# An antibody Fv against a bacterial helix-turn-helix domain-containing protein

Target sequence: MSGEQTVEPICVRINEAARMIGIGRTKLYELISTGELETVKIGKATRVTTSSLHDLVRRRRARDQRA

Starting Fv, numbered sequentially along each chain: VH: QVQLQQSGPRLVRPSQTLSLTCAISGDSVKTMFVLWSWIRQSPSRGLEWLGRTYYVLKWKNDYAVSVKSRITVNPDTSRNQFTLQLNSVTPEDTALYYCARISFYSTPNVKPSFYWGQGTLVTVSS VL: QSALTQPASVSGSPGQSITISCTGTSSDIGYFEKVSWYQQHPDKAPKVLLYEVSKRASGVSSRFSGSKSGNTASLTISGLQAEDQADYHCSSFAYSEGLVFGGGTKLTVL

This is the structural model for those sequences.
């Protein structure tokens, strides 16, 4: 392996997830409810999986390119 | 455990409003991440999702494009139920109507779940 | 009509395996990570068999399995039994419209 390697978060807090994809907290909760984003509980804390954030963006890009 | 009991008239005249109620036991209509949904079924259209209401810091509604101009889905927290109102019905709205509790929310201890009411056959006829 | 396409009917004999396909036909349906399958006997509400493509709902026989490839999901029923004769529906969520259902498949057990 070459170059610098940064450890990416596996999951992030609700407010961070919203910030990462540029939306409000209420819209983030909508995406969780509708199944477009996935969560995990760590203790009492709810976190959003970064894989589901990337998948959402990927699906939105693919949809826009096909439209 | 969770049970959905439907009620409402079985015959509605054209141009009137179809109104159905779904009473919830074993859960609260205000439970977060739960999509309280209406789905109908007819021979010509199969299963057709109509809309939903759900609570995420405030109440939200989503409606199918085909009925968006005529549909309202409302929660009633005091009676622990939710309703369907479909305005200006025609014979094409004749169908078997289901309410459903749909949750895609998943944690190690909570699985996605899909509970359906018993169904109400609604006929739109003069 | 439906953004999810299923064959109208399939048939099989007891003991055989059959597969029912569900194909997304628009970009709005390409999110097949949340495909569900429902079994519906006459005069009954649909009953969920599988969710998230391949996960079995509680109490569902291991004879029911699911998979996907690209924009096509598949329900496979092995060891076909007379009681499997029913209508089968796939569903997925769509970005712009909540939930979408396929047209349904009538399974006949000969």
């Amino acid at each position: 392996m070459s170059g610098e390697q940064t450890v990416e978060p596996i999951c992030v807090r609700i407010n961070e997830a919203a910030r990462m994809i540029g939306i409000g907290r209420t819209k983030l909760y909508e995406l969780i409810s509708t199944g477009e984003l996935e969560t995990v509980k760590i203790g009492k804390a709810t976190r959003v999986t970064t894989s589901s954030l990337h998948d959402l963006v990927r699906r939105r890009r693919a949809r826009d390119q096909r439209a | 455990q969770v049970q959905l009991q439907q009620s409402g008239p079985r015959l509605v005249r054209p141009s009137q409003t179809l109104s159905l109620t779904c009473a919830i036991s074993g859960d609260s209509v205000k439970t977060m991440f739960v999509l309280w949904s209406w789905i109908r079924q007819s021979p010509s259209r199969g299963l057709e999702w109509l809309g939903r209401t759900y609570y995420v810091l405030k109440w939200k509604n989503d409606y199918a494009v085909s009925v968006k101009s005529r549909i309202t889905v409302n929660p009633d927290t005091s009676r622990n139920q939710f309703t369907l109102q479909l305005n200006s019905v025609t014979p094409e709205d004749t169908a078997l109507y289901y309410c459903a509790r749909i949750s895609f929310y998943s944690t190690p201890n909570v699985k996605p779940s899909f509970y359906w009411g018993q169904g109400t056959l609604v006929t739109v006829s003069s | 009509q439906s953004a999810l396409t299923q064959p109208a009917s399939v048939s099989g004999s007891p003991g055989q395996s059959i597969t029912i396909s569900c194909t997304g036909t628009s970009s709005d349906i390409g999110y097949f990570e949340k495909v569900s399958w429902y079994q519906q006997h006459p005069d009954k509400a649909p009953k969920v068999l599988l969710y998230e493509v391949s996960k079995r709902a509680s109490g569902v026989s291991s004879r029911f399995s699911g998979s996907k490839s690209g924009n096509t999901a598949s329900l496979t029923i092995s060891g076909l039994q007379a009681e499997d004769q029913a209508d089968y529906h796939c569903s997925s969520f769509a970005y712009s419209e909540g939930l979408v259902f396929g047209g349904g498949t009538k399974l006949t057990v000969l």

None of these binders has been made or tested, so every structure and binding effect is a prediction.

## The light-chain and heavy-chain loops

Is light-chain Ser26Arg predicted to be better, worse or a tie? A tie. Neither this CDR-L1 mutant nor the starting Fv can be placed reliably on the target. The start remains the baseline, the design on which each mutant is built until one improves on it.

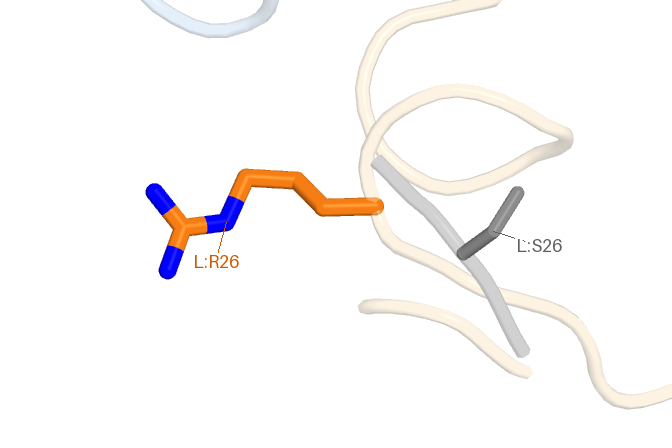
Light-chain Ser26Arg, with the old binder overlaid on the new pose, has its old side chain gray and its new one orange, while target residues, blue in close-ups, are too distant to draw. Throughout, dashed lines are the polar contacts of just the one model drawn; some don't hold up in repeat predictions, and the text doesn't count them.

Is the light-chain Tyr95Arg mutant modelled as a tighter or a looser binder? Looser. CDR-L3 trades an aromatic ring for a positive charge, but there is no dependable pose to explain the loss.

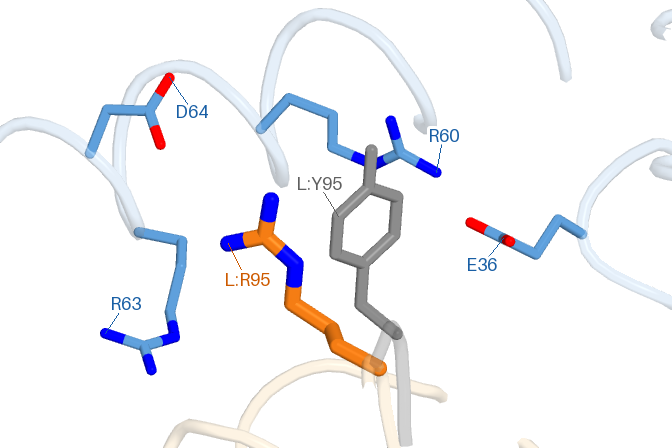
Light-chain Tyr95Arg with target Glu36, Arg60, Arg63 and Asp64.

Would heavy-chain Phe33Trp/Val56Ile/Ser106Glu strengthen predicted binding? No, it would weaken it. Two hydrophobic side chains grow and CDR-H3 gains an acid. Their effects cannot be separated, and the pose remains uncertain.

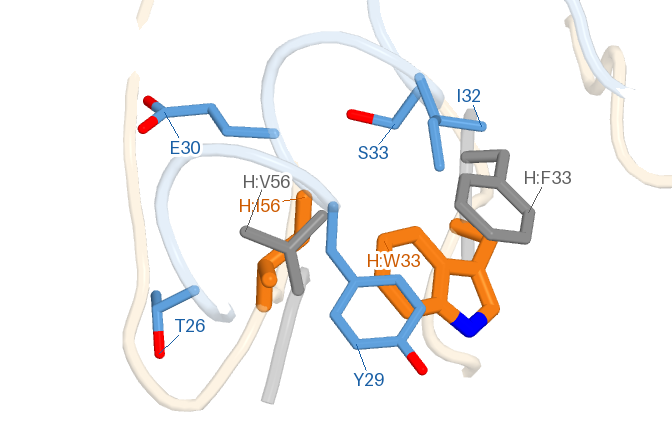
Heavy-chain Phe33Trp/Val56Ile with target Thr26, Tyr29, Glu30, Ile32 and Ser33.

Is the Fv expected to bind better with light-chain Ser96Gln? No, about the same. The longer polar side chain in CDR-L3 finds no consistent partner on the target.

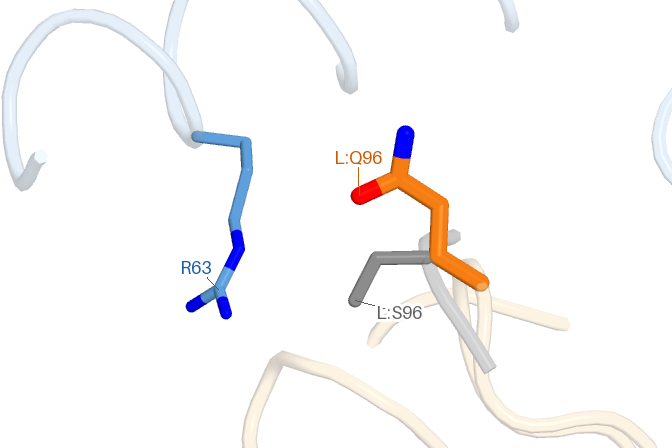
Light-chain Ser96Gln with target Arg63.

How does heavy-chain Val56Tyr/Thr107Asp with light-chain Tyr95Trp compare in the prediction? It is worse. Bulkier aromatics enter CDR-H2 and CDR-L3, and an acid enters CDR-H3, but no trustworthy contacts reveal the cause.

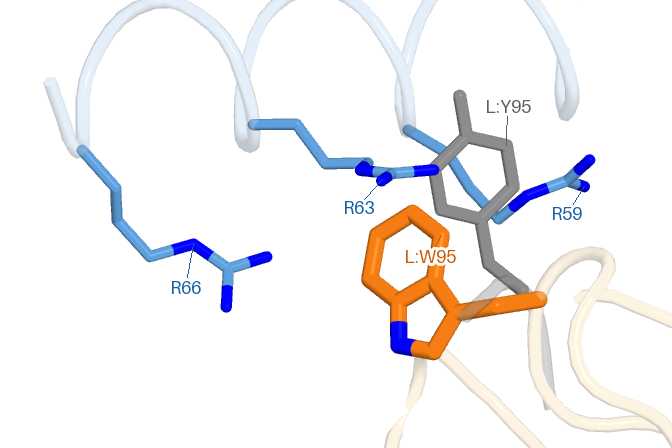
Light-chain Tyr95Trp with target Arg59, Arg63 and Arg66, the old binder overlaid on the new pose.

Does light-chain Ile29Val/Tyr31Arg/Glu33Tyr give tighter or looser computed binding? Neither. CDR-L1 becomes more positive, the pose is still unresolved, and the starting Fv stays the baseline.

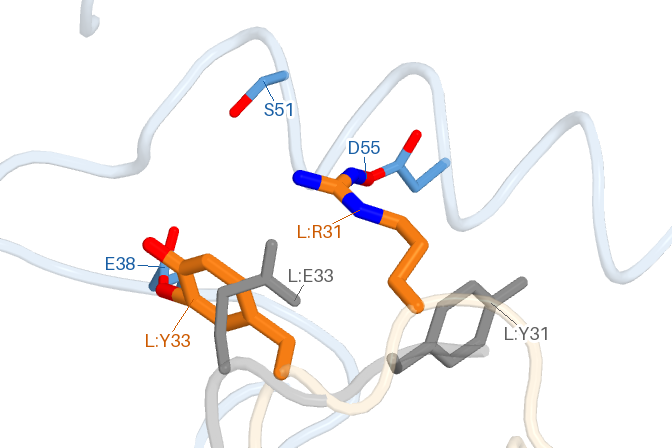
Light-chain Tyr31Arg/Glu33Tyr with target Glu38, Ser51 and Asp55, the old binder overlaid on the new pose.

If the Fv carried light-chain Ser27Asp, would predicted binding get stronger? Yes, much stronger, and this mutant becomes the baseline. Where the serine version has no settled pose, the aspartate in CDR-L1 lies against target Arg63 and forms salt bridges with it and target Arg66. These arginines sit about a helical turn apart, so one carboxylate can reach both, plausibly anchoring the Fv.

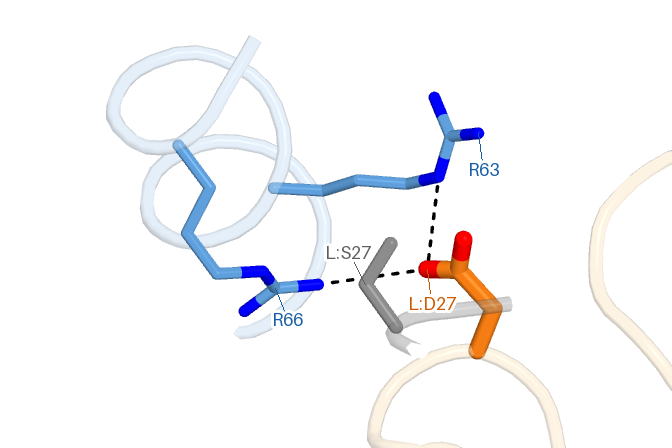
Light-chain Ser27Asp with target Arg63 and Arg66, the old binder overlaid on the new pose.

## Around the target's Tyr29 helix and adjoining loop

Does modelled binding improve with heavy-chain Phe33Ile/Tyr105Asp plus light-chain Lys34Phe? No, it is far worse. In the baseline, heavy-chain Phe33 rests on target Tyr29 and Ile32. Heavy-chain Tyr105 lies against target Lys41 and Thr46, hydrogen bonding to the latter, and light-chain Lys34 touches target Gly35. Replacing all three leaves no reliable pose, though no single substitution can be blamed.

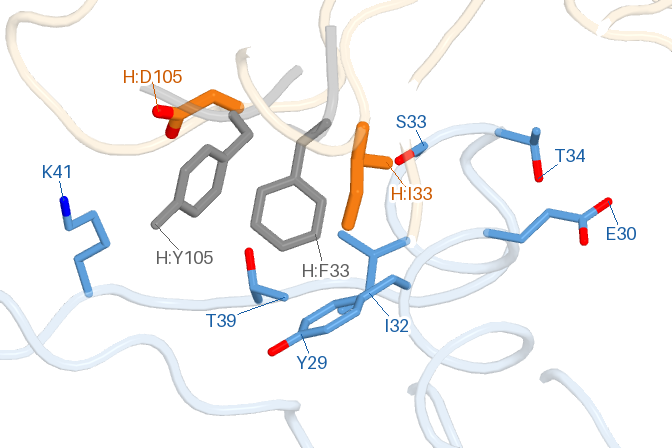
Heavy-chain Phe33Ile/Tyr105Asp, overlaid on the earlier pose, with target residues including Tyr29, Ile32, Thr39 and Lys41.

Is heavy-chain Phe104Tyr/Asn109Asp with light-chain Phe93Arg computed to be better, worse or level? Better, and all three substitutions are carried forward. Heavy-chain Tyr104 reaches target Thr34 and Gly35, where phenylalanine makes no lasting contact. Heavy-chain residue 109 has no regular partner in either form.

Light-chain residue 93 exchanges packing against target Thr34 and Gly35 for a hydrogen bond to the Thr34 backbone and a salt bridge with target Glu36. Meanwhile, light-chain Tyr31 leaves target Glu36 and meets target Arg63, and light-chain Ser26 loses a hydrogen bond to target Arg66. Arginine seems well suited to this acidic loop, but the gain belongs to the set.

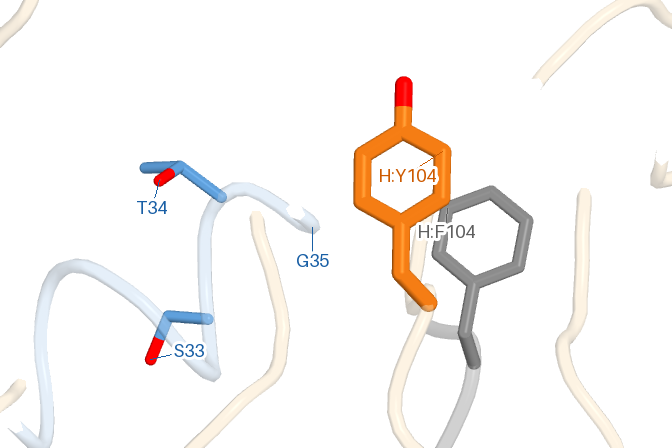
Heavy-chain Phe104Tyr with target Ser33, Thr34 and Gly35.

Is heavy-chain Phe33Trp alone predicted to tighten or loosen binding? Neither, so phenylalanine stays. Both rings in CDR-H1 cover target Tyr29, Ile32 and Ser33, which suggests that the smaller one already does the job.

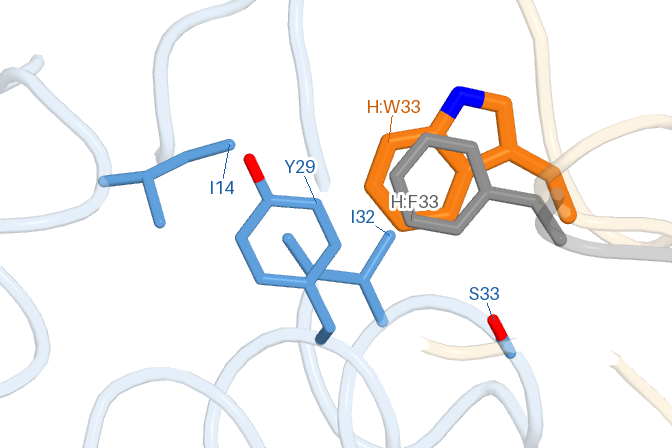
Heavy-chain Phe33Trp with target Ile14, Tyr29, Ile32 and Ser33.

## CDR-L1 beside target Arg59

Would light-chain Gly30Glu be expected to strengthen binding? No, it would weaken it greatly. Glycine has no stable target contact, while glutamate touches target Arg59 without forming a salt bridge. Light-chain Asp27 loses its packing against target Arg63, as does heavy-chain Tyr54 against target Thr34. Glycine, which is kept, may allow a loop shape that glutamate disturbs.

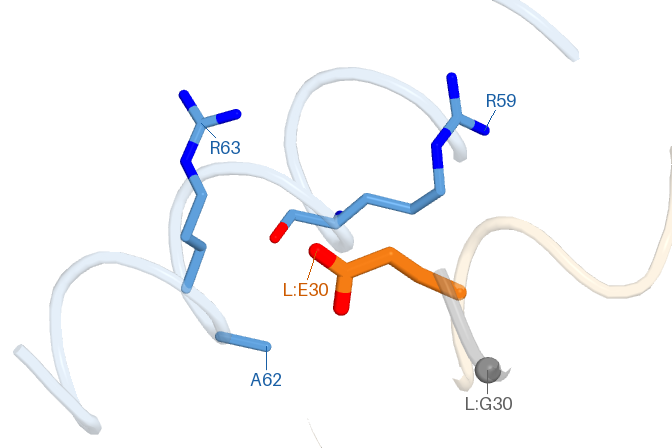
Light-chain Gly30Glu with target Arg59, Ala62 and Arg63, the old binder overlaid on the new pose.

## The heavy-chain side of the interface

Does the Fv bind better in the model with heavy-chain Leu35Gln? No, worse. Leucine in CDR-H1 sits against target Ser33 and Thr34, whereas glutamine hydrogen bonds to that serine, including its backbone. The new bonds may not repay the cost of stripping water from an amide and losing the nonpolar fit, and leucine stays.

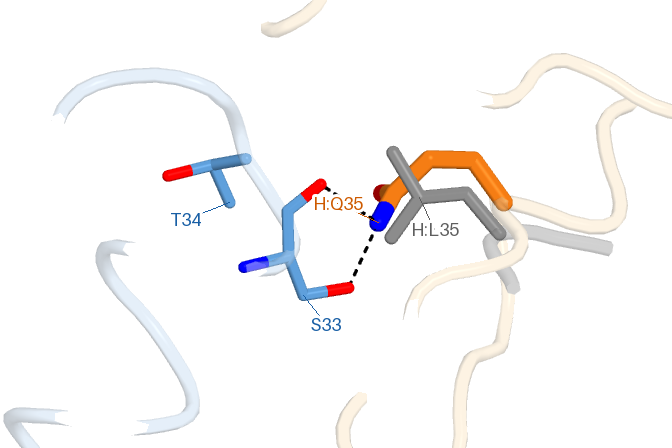
Heavy-chain Leu35Gln with target Ser33 and Thr34.

Is heavy-chain Lys58Ser a predicted gain, loss or tie? A loss, so the baseline stands. The long lysine in CDR-H2 leans on target Thr26, and serine appears too short to keep that contact.

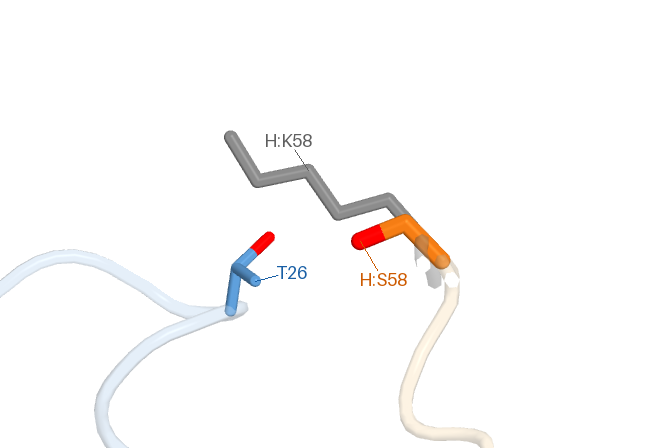
Heavy-chain Lys58Ser with target Thr26.

Is the heavy-chain Tyr105Gln mutant computed to bind more tightly or more loosely? More tightly, and it becomes the baseline. Tyrosine in CDR-H3 rests on target Thr39 and hydrogen bonds to target Thr46. Glutamine instead bonds to the backbone of target Ile32, Leu37 and Thr39 and to the Thr39 side chain, while also nestling against Ile32. Heavy-chain Thr107 loses contact with target Lys41.

An amide both donates and accepts hydrogen bonds, which probably suits the accessible backbone where the target runs from helix through loop to strand. The aspartate tried here earlier is shorter and cannot donate when charged, although its own effect is not isolated.

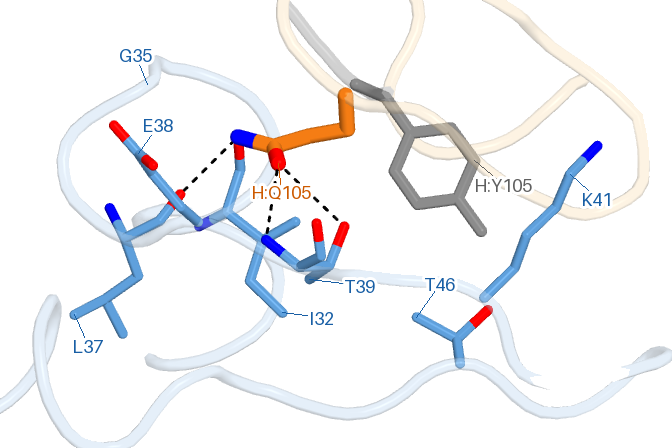
Heavy-chain Tyr105Gln with target residues including Ile32, Leu37, Thr39 and Thr46.

## The light chain and the target's arginine-rich helix

Would light-chain Tyr31Arg on its own make modelled binding stronger? No, far weaker. Tyrosine lies against target Arg59 and Arg63 and hydrogen bonds to target Arg60. Arginine keeps none of these contacts, and light-chain Phe32 parts from target Glu36. Lost packing and charge repulsion are likely causes. The earlier tie involving this substitution may reflect an Fv with no settled interface to lose.

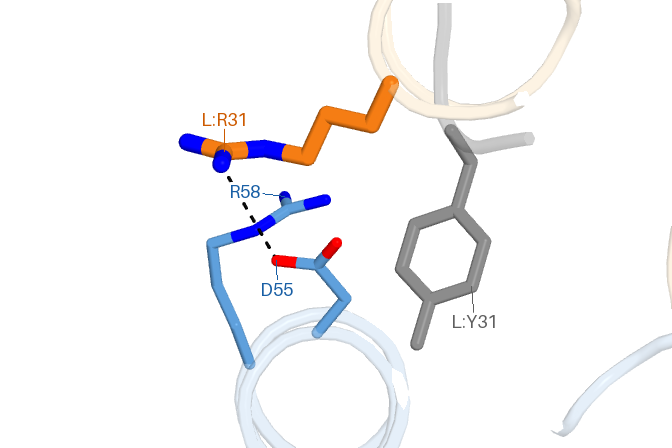
Light-chain Tyr31Arg with target Asp55 and Arg58, the old binder overlaid on the new pose.

Is binding predicted to improve with light-chain Tyr95Glu? No, it worsens. Tyrosine's packing against target Arg63 gives way to a salt bridge, but light-chain Asp27 loses its own bridge to that arginine, so the acids may compete. Arginine at light-chain position 95 also fares worse, hinting that the tyrosine itself matters.

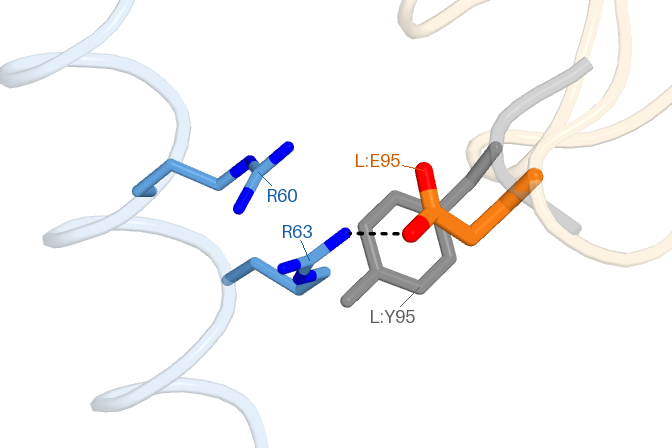
Light-chain Tyr95Glu with target Arg60 and Arg63.

Does the reversal, light-chain Asp27Ser, come out better, worse or tied in the prediction? Worse, so aspartate stays. Serine gives up the salt bridges with target Arg63 and Arg66. Light-chain Tyr31 also loses its hydrogen bond to target Arg60 and its contact with target Arg63, suggesting that the aspartate helps position the rest of CDR-L1.

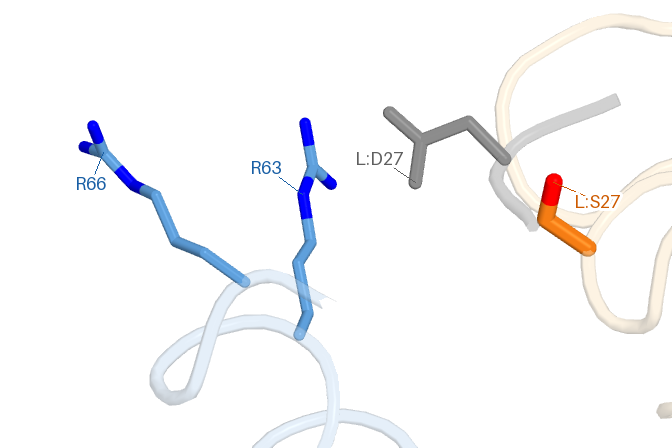
Light-chain Asp27Ser with target Arg63 and Arg66.

## The whole interface

The best design carries heavy-chain Phe104Tyr/Tyr105Gln/Asn109Asp and light-chain Ser27Asp/Phe93Arg. It is predicted to bind far better than the start, with moderate confidence in the modelled interface.

Final Fv: VH: QVQLQQSGPRLVRPSQTLSLTCAISGDSVKTMFVLWSWIRQSPSRGLEWLGRTYYVLKWKNDYAVSVKSRITVNPDTSRNQFTLQLNSVTPEDTALYYCARISYQSTPDVKPSFYWGQGTLVTVSS VL: QSALTQPASVSGSPGQSITISCTGTSDDIGYFEKVSWYQQHPDKAPKVLLYEVSKRASGVSSRFSGSKSGNTASLTISGLQAEDQADYHCSSRAYSEGLVFGGGTKLTVL

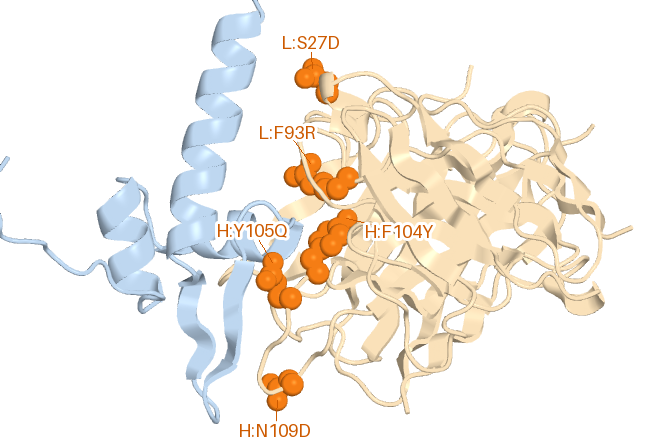
The final complex, with the target pale blue, the binder pale orange and side chains that differ from the start as orange spheres.

Along the target's arginine-rich helix, the predictions favor light-chain Asp27 for salt bridges, supported by tyrosines at light-chain positions 31 and 95 and glycine at 30. At the target's loop and strand, they favor the backbone-binding amide of heavy-chain Gln105. Heavy-chain Tyr104 and light-chain Arg93 also meet that loop, though they are supported only as a set with heavy-chain Asp109. On the target's Tyr29 helix, the preference is for packing by an aromatic ring at heavy-chain position 33, nonpolar leucine at 35 and the long lysine at 58.

The predictions discourage arginine at light-chain position 31 or 95, glutamate at light-chain position 30 or 95, glutamine at heavy-chain position 35 and serine at heavy-chain position 58. A new salt bridge or hydrogen bond has to be weighed against the contacts it displaces.